Scientist: The residue that catches my eye is a target arginine beside a hydrophobic patch, with one of the binder's own arginines close by. The target is ribonuclease VapC from Alphaproteobacteria, and the binder is a nanobody.

Target: MRFLVDTNVISEIRKRERADPNVIRWVSQTPAEDIGTSVLVLAEIRRGIELKRRNDPLQAKSLDRWFSQMRARLADRVIPIDETTAETLAILGIPNPLPLIDSLLAATAKVHGLTLVTRNITDIAATGVSLLDPFAAS

Starting nanobody: QVQLQESGGGLVQAGGSLRLSCAASGNTIKGDSMGWYRQAPGKEREFVAAILFLGVTFYADSVKGRFTISRDNAKNTVYLQMNSLKPEDTAVYYCASLPYNYWGQGTQVTVSS

Co-folded model of the target and the binder:
């Protein structure tokens, strides 16, 4: 596993033909075994589905099926948050604190020696974490 | 190393159906993005369909609604179900592993009018 993808990348893939072609190209050219995500990303996706359920329960059921299949394909490439990540998170916020989710993703990538795949390059660049913006033209 | 072997091609009348299979062997690349491409005589190879990491599927406009890509990870096999075939679908069909740029030998599909 080389890459930690964020919520925006996974959500973009789901858009199919409407997805950014740079993201689709990157995903198609990257081995599946190299792509993982965080438990936080799963939580954000699930939260989005539950919000959708309040207004459109049929679409939420469709998203449930998609989420189940996506999670199965990720299997063991979903990284939990442990004590080492929490310690790393604390250091990354000095002197310029980041939003908590961004900090946790950066810390996860740093602890596991991964490249964080995100559109949010500018806010995270100062942490020194390896970054890739799949929305940028290659 | 991965070897890709297509099967299921043949001669079929217009309006007919065929199911192509692409079996991968060697170093199995389960869940990788896979594609089907085709090449008619004197033409460049063109995209037909893909199934990406996470199961998202894509189709060329010329085959949308007629062709369906699917996969069976347990068998390490990708399928192309081709319905309502037209003479312009006549080509050699190739399976590809997109991350590694591995290609099969191809299978001939001939659609008679």
């Amino acid at each position: 596993m080389r890459f930690l993808v964020d919520t925006n990348v996974i959500s973009e893939i789901r858009k199919r033909e409407r997805a950014d072609p740079n993201v689709i190209r990157w995903v198609s050219q990257t081995p599946a075994e190299d792509i993982g995500t965080s438990v936080l990303v799963l939580a954000e996706i699930r939260r989005g589905i539950e919000l959708k359920r309040r207004n459109d329960p049929l679409q939420a059921k469709s998203l449930d099926r998609w989420f189940s299949q996506m999670r199965a394909r990720l299997a063991d490439r979903v990284i939990p948050i442990d004590e080492t990540t929490a310690e790393t998170l604390a250091i990354l916020g000095i002197p310029n604190p980041l939003p908590l989710i961004d900090s946790l993703l950066a810390a996860t990538a740093k602890v596991h020696g991964l490249t964080l795949v995100t559109r949010n390059i500018t806010d995270i660049a100062a942490t020194g974490v390896s970054l890739l913006d799949p929305f940028a033209a290659s | 190393q991965v070897q890709l072997q297509e099967s299921g091609g043949g001669l079929v009348q217009a309006g007919g159906s065929l199911r192509l299979s692409c079996a991968a062997s060697g170093n199995t690349i389960k869940g990788d993005s896979m594609g089907w491409y085709r090449q008619a005589p004197g033409k460049e190879r063109e995209f037909v369909a893909a199934i990406l990491f996470l199961g998202v599927t894509f189709y060329a406009d010329s085959v949308k609604g007629r062709f369906t890509i699917s996969r069976d990870n347990a068998k390490n096999t990708v399928y192309l179900q081709m319905n309502s075939l037209k003479p312009e679908d006549t080509a050699v069909y190739y399976c590809a592993s997109l991350p590694y740029n591995y290609w099969g030998q191809g299978t001939q599909v001939t659609v008679s009018s």

Colleague: That is target R73, near the binder's framework R71, numbering straight along each chain without an antibody scheme. The binder's CDR2 covers the patch, which includes target I13, V27, I35, M70 and L74, while CDR1 and CDR3 meet the stretch from target S28 to E33. All the complexes are computer models, so every outcome is a prediction too, with nothing measured.

Scientist: Each trial is compared with the template, the best design so far. What about S33Y? This CDR1 serine rests against target S28.

Colleague: It is strongly disfavored by the calculation, and no reliable binding pose emerges. An aromatic ring probably needs more room than this spot offers.

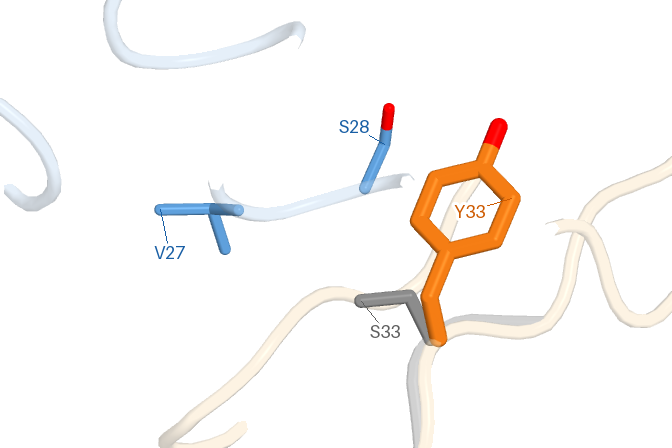
S33Y near target V27 and S28, with the old side chain gray, the new one orange and target residues blue. Dashes in these pictures mark polar contacts in a single prediction; a bond that most other predictions lack is treated as absent in the text.

Scientist: And S33A+F58Q+Y100L? Besides that serine, it replaces CDR2's F58, which lies against target R16, E17 and I24, and CDR3's Y100, which touches target P31 and hydrogen-bonds to E33.

Colleague: It comes out far behind in the prediction, with no dependable pose. Losing two aromatic rings and their contacts may be costly, but the three replacements cannot be separated.

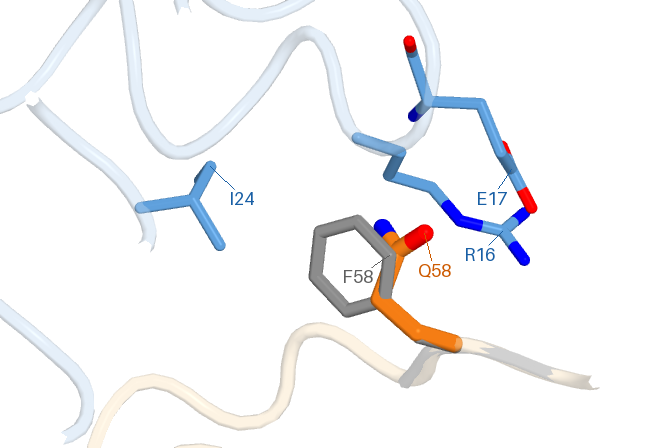
F58Q with target R16, E17 and I24, overlaid on the template's pose.

Scientist: V56P changes a CDR2 valine touching target I13 and R16. How does it fare?

Colleague: Predicted binding is improved, and this becomes the template. Proline keeps the same neighbors, while binder L54 gains target I13 and binder F53 leaves V27. Its ring restricts the backbone, which may settle the loop against the patch.

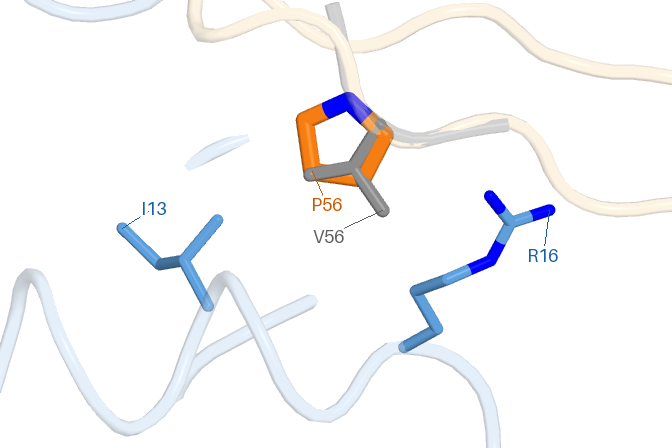
V56P beside target I13 and R16.

Scientist: In CDR3, P99 sits against target Q29, T30 and P31. What does P99T do?

Colleague: It is predicted to destabilize the complex greatly. Threonine adds hydrogen bonding to the backbone of target S28 but loses Q29, and binder Y100 loses its bond to target E33. Proline's shape seems worth more here than the new bonding.

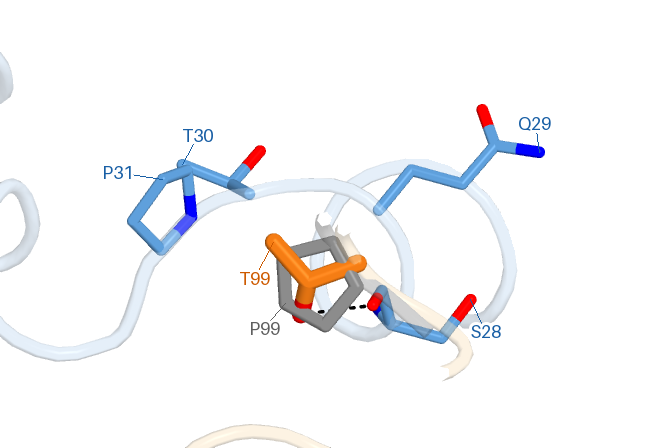
P99T alongside target S28, Q29, T30 and P31.

Scientist: Take L52I+F53L+P99S. Along with that proline, it changes CDR2's L52, on target I24 and S28, and F53, on target A32, I35, R73 and L74.

Colleague: That is a poorer predicted binder. I52 keeps its neighbors, L53 gains target V27 but gives up R73 and L74, and S99 trades target Q29 for a backbone bond to S28. The smaller side chain at 53 or the missing proline could be responsible.

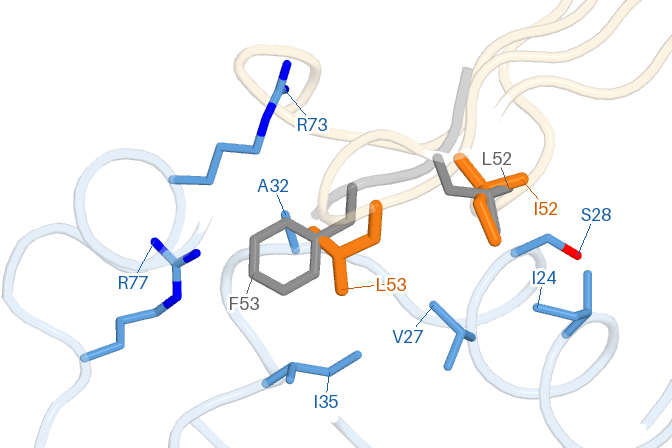
F53L and L52I among target I24, V27, S28, A32, I35 and R73.

Scientist: CDR1's D32 hydrogen-bonds to the backbone of target A32. What happens with D32N?

Colleague: Predicted binding is reduced. Asparagine keeps that bond, though binder L54 slips off target M70. The negative charge may matter, but the contacts do not explain why.

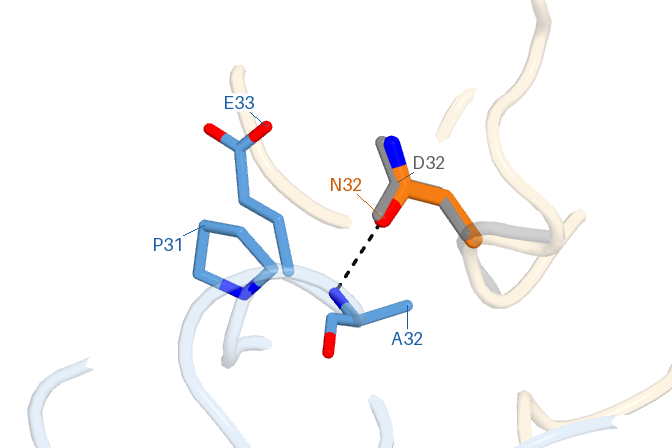
D32N next to target P31, A32 and E33.

Scientist: What about S33R+F58M+L98D? S33 and CDR3's L98 both touch target S28, and F58 covers target R16, E17 and I24.

Colleague: The calculation disfavors it heavily and finds no convincing arrangement. Putting two charged side chains around target S28 may crowd it and bury charge, although the lost ring at 58 could contribute.

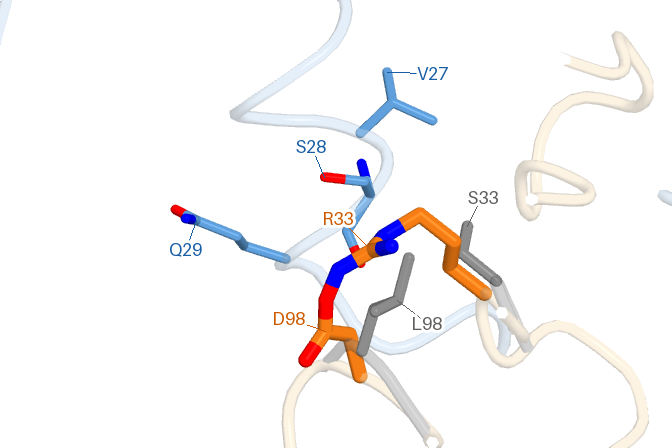
S33R and L98D near target V27, S28 and Q29, overlaid on the template's pose.

Scientist: And F58L alone, replacing that ring over target R16, E17 and I24?

Colleague: It comes out behind in the prediction. Leucine still meets target R16 and E17 but no longer reaches I24, and on this template nothing appears to make up for the loss.

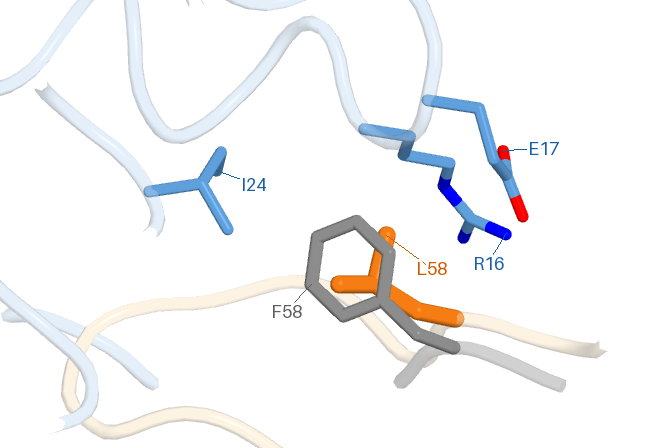
F58L facing target R16, E17 and I24.

Scientist: L52I+G55D+P56V lies wholly in CDR2. L52 touches target I24 and S28, G55 only grazes R73, and P56 meets I13 and R16. What is the result?

Colleague: It is favored by the calculation and becomes the template, with valine back at 56. D55 lies against target R73 and forms a salt bridge with it. I52 keeps only target I24, and binder F53 shifts from L74 toward I13 and V27. Binder L54 loses target I13, and Y100 its bond to E33. An acid plausibly suits a spot where target and binder arginines sit close together, though this trial does not isolate it.

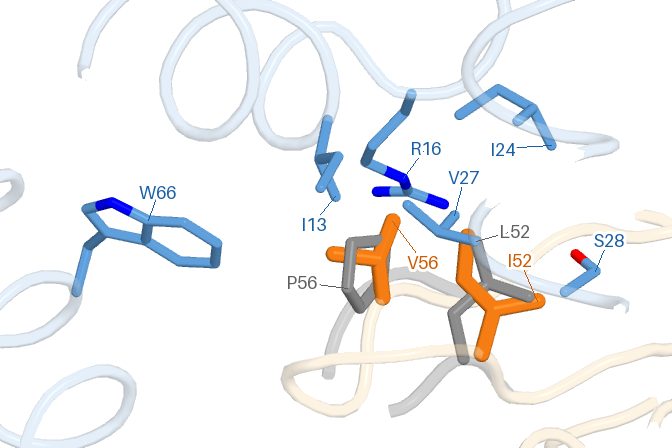
L52I and P56V with target I13, R16, I24 and S28.

Scientist: Consider D32V+L54D+P99I. D32 bonds to target A32's backbone, CDR2's L54 rests on target M70 and L74, and P99 lines Q29 through P31.

Colleague: This is a much poorer predicted binder, without a trustworthy pose. Valine's side chain cannot hydrogen-bond, aspartate brings charge to a greasy surface, and the proline is gone. Any of these might hurt.

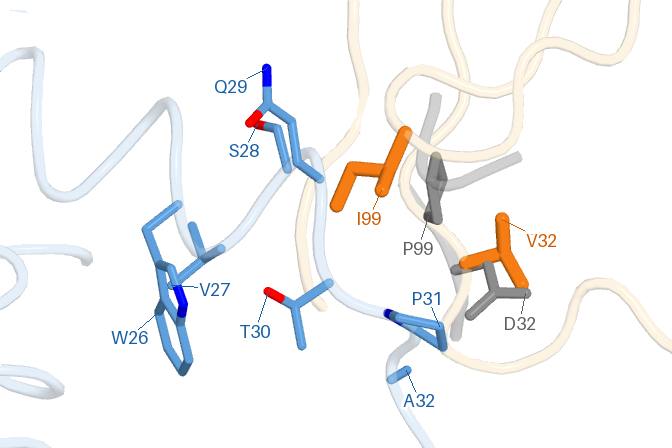
P99I and D32V along target Q29, T30, P31 and A32, overlaid on the template's pose.

Scientist: How about F53W+F58W+P99W? F53 now contacts target I13, V27, A32 and I35, F58 covers R16, E17 and I24, and P99 meets Q29 through P31.

Colleague: Predicted binding is sharply reduced, and the model cannot place the binder with confidence. Three tryptophans are probably too bulky together, which says little about each alone.

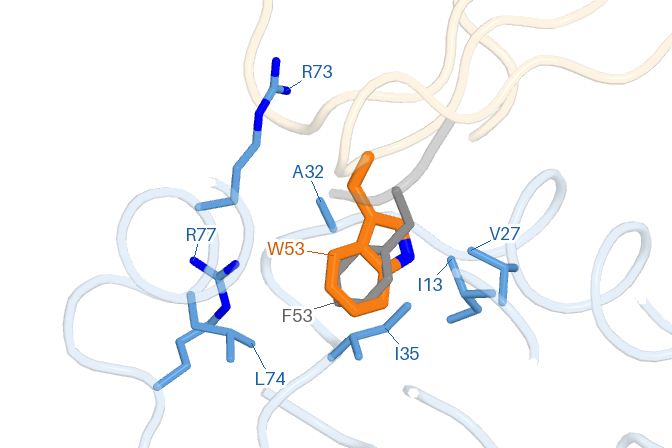
F53W amid target I13, V27, A32, I35 and L74.

Scientist: What of I52L+L54F+Y59L? I52 touches target I24, L54 touches M70 and L74, and CDR2's Y59 just brushes R16 and E17.

Colleague: It is predicted to destabilize the complex. Yet F54 adds target I10, I13 and R73, L52 regains S28, and binder Y100 recovers its bond to E33. Meanwhile L59 makes no lasting contact, binder F53 moves from target I13 and V27 to R73 and L74, and D55 lies less closely against R73. The larger ring may gain its contacts by displacing its neighbors.

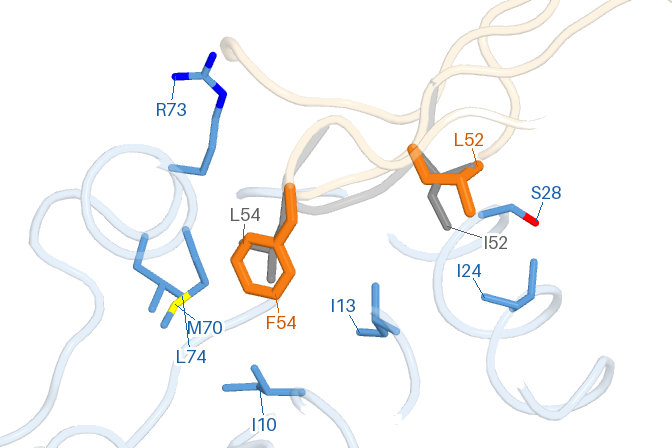
L54F and I52L with target I10, I13, I24, S28, M70, R73 and L74.

Scientist: And S33Y+V56I+Y59I? S33 is against target S28, V56 against I13 and R16, and Y59 at the fringe of R16 and E17.

Colleague: It falls far behind in the prediction. Y33 touches target S28, but binder L98 loses that residue and I52 loses I24. I56 keeps only target R16 and I59 has no steady partner, though binder F53 gains L74 and L54 gains I13. Crowding by tyrosine would fit its earlier result, but the other replacements may share the blame.

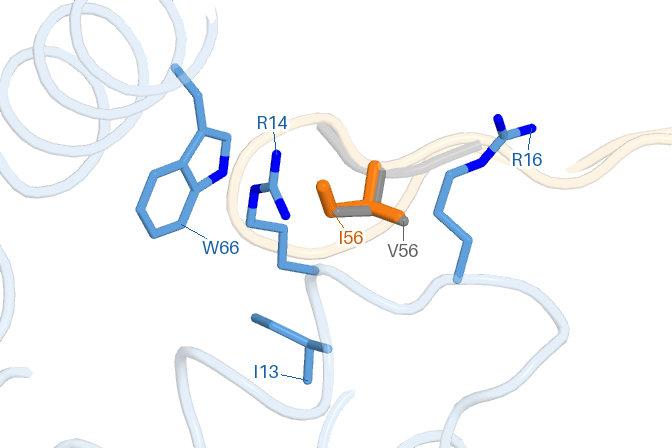
V56I near target I13 and R16.

Scientist: What does F58L do on the present template, where the ring still spans target R16, E17 and I24?

Colleague: Here it comes out ahead in the prediction and is carried forward. Leucine again loses target I24, and binder V56 leaves R16. This time, however, binder Y59 makes a backbone hydrogen bond to target E17, and L54 reaches I13. The templates differ at 52, 55 and 56, so the altered loop may accommodate leucine in a way the earlier one cannot.

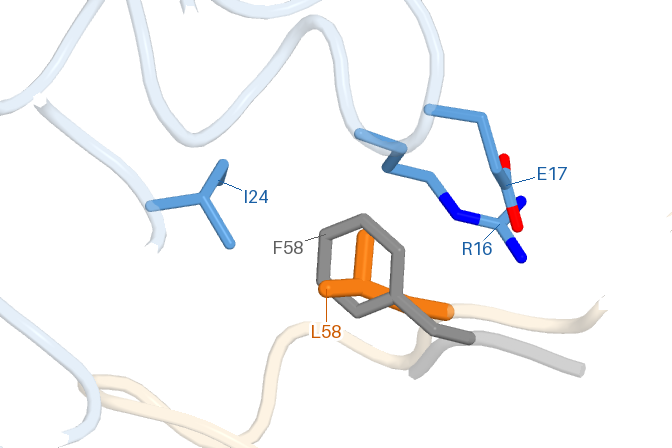
F58L beside target R16, E17 and I24.

Scientist: How does S33T fare, at the serine facing target S28?

Colleague: Predicted binding is essentially unchanged, so the template keeps serine. Threonine makes the same contact, suggesting there is room for one extra methyl group but no reward for it.

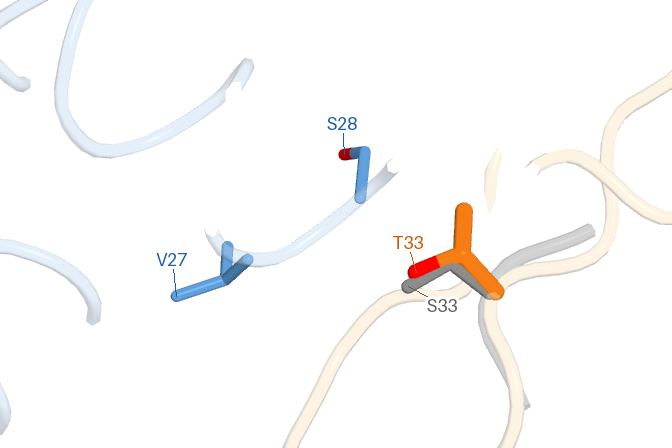
S33T next to target V27 and S28.

Scientist: And L54V? That leucine now touches target I10, I13, M70 and L74.

Colleague: It comes out about level in the prediction, and leucine stays. Valine keeps target M70 and L74 and exchanges I10 and I13 for R73, while binder F53 picks up L74. The two hydrophobic neighbors seem able to share the patch in more than one way.

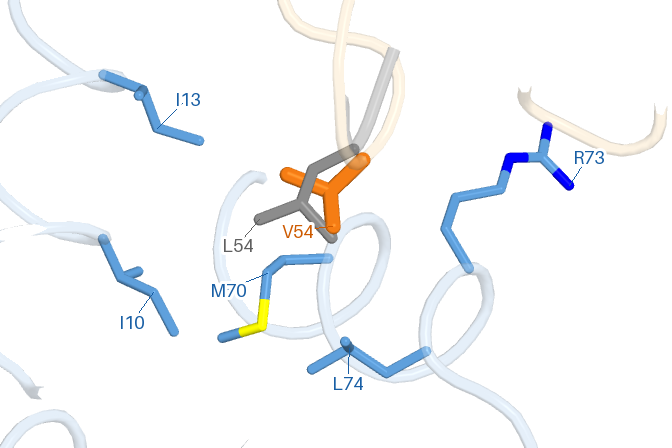
L54V among target I10, I13, M70, R73 and L74.

Scientist: What about S33R+T57V+Y100F? S33 meets target S28, CDR2's T57 hydrogen-bonds to target R16 through both backbone and side chain, and Y100 rests on P31.

Colleague: It is strongly disfavored by the calculation, with no credible pose. Arginine may overfill position 33, and valine lacks the hydroxyl that bonds to target R16. Neither these effects nor that of Y100F can be singled out.

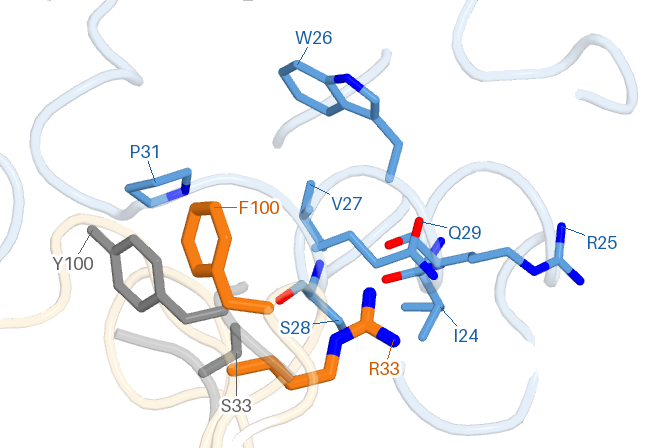
S33R and Y100F near target V27, S28, Q29 and P31, overlaid on the template's pose.

Scientist: Which design is best overall?

Colleague: The one carrying L52I+G55D+F58L. It is a far better predicted binder than the start, and its interface is modeled with confidence.

Final nanobody: QVQLQESGGGLVQAGGSLRLSCAASGNTIKGDSMGWYRQAPGKEREFVAAIIFLDVTLYADSVKGRFTISRDNAKNTVYLQMNSLKPEDTAVYYCASLPYNYWGQGTQVTVSS

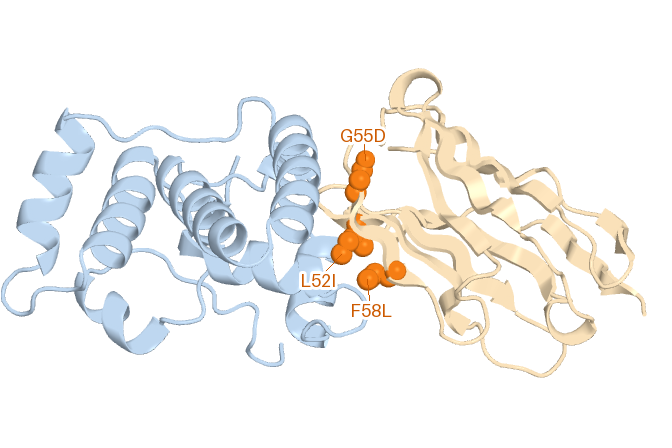
The whole final complex, target pale blue and binder pale orange, with side chains that differ from the start as orange spheres.

Scientist: So what does this target want from a binder?

Colleague: The predictions favor a hydrophobic CDR2 core, with F53, leucine or valine at 54, and V56 covering the patch around target I13, V27, I35, M70 and L74. Polar partners ring it: binder D55 for target R73, T57 for R16, and framework K64 and the Y59 backbone for E17. Whether leucine or phenylalanine suits 58 depends on the surrounding loop.

In the other loops, they favor aspartate at 32, a small serine or threonine at 33, and proline at 99, with L98 and Y100 retained against target S28 and P31. They argue against bulk at 33 and, less certainly because these changes come in combinations, against charge at 54 or 98 and several large rings at once.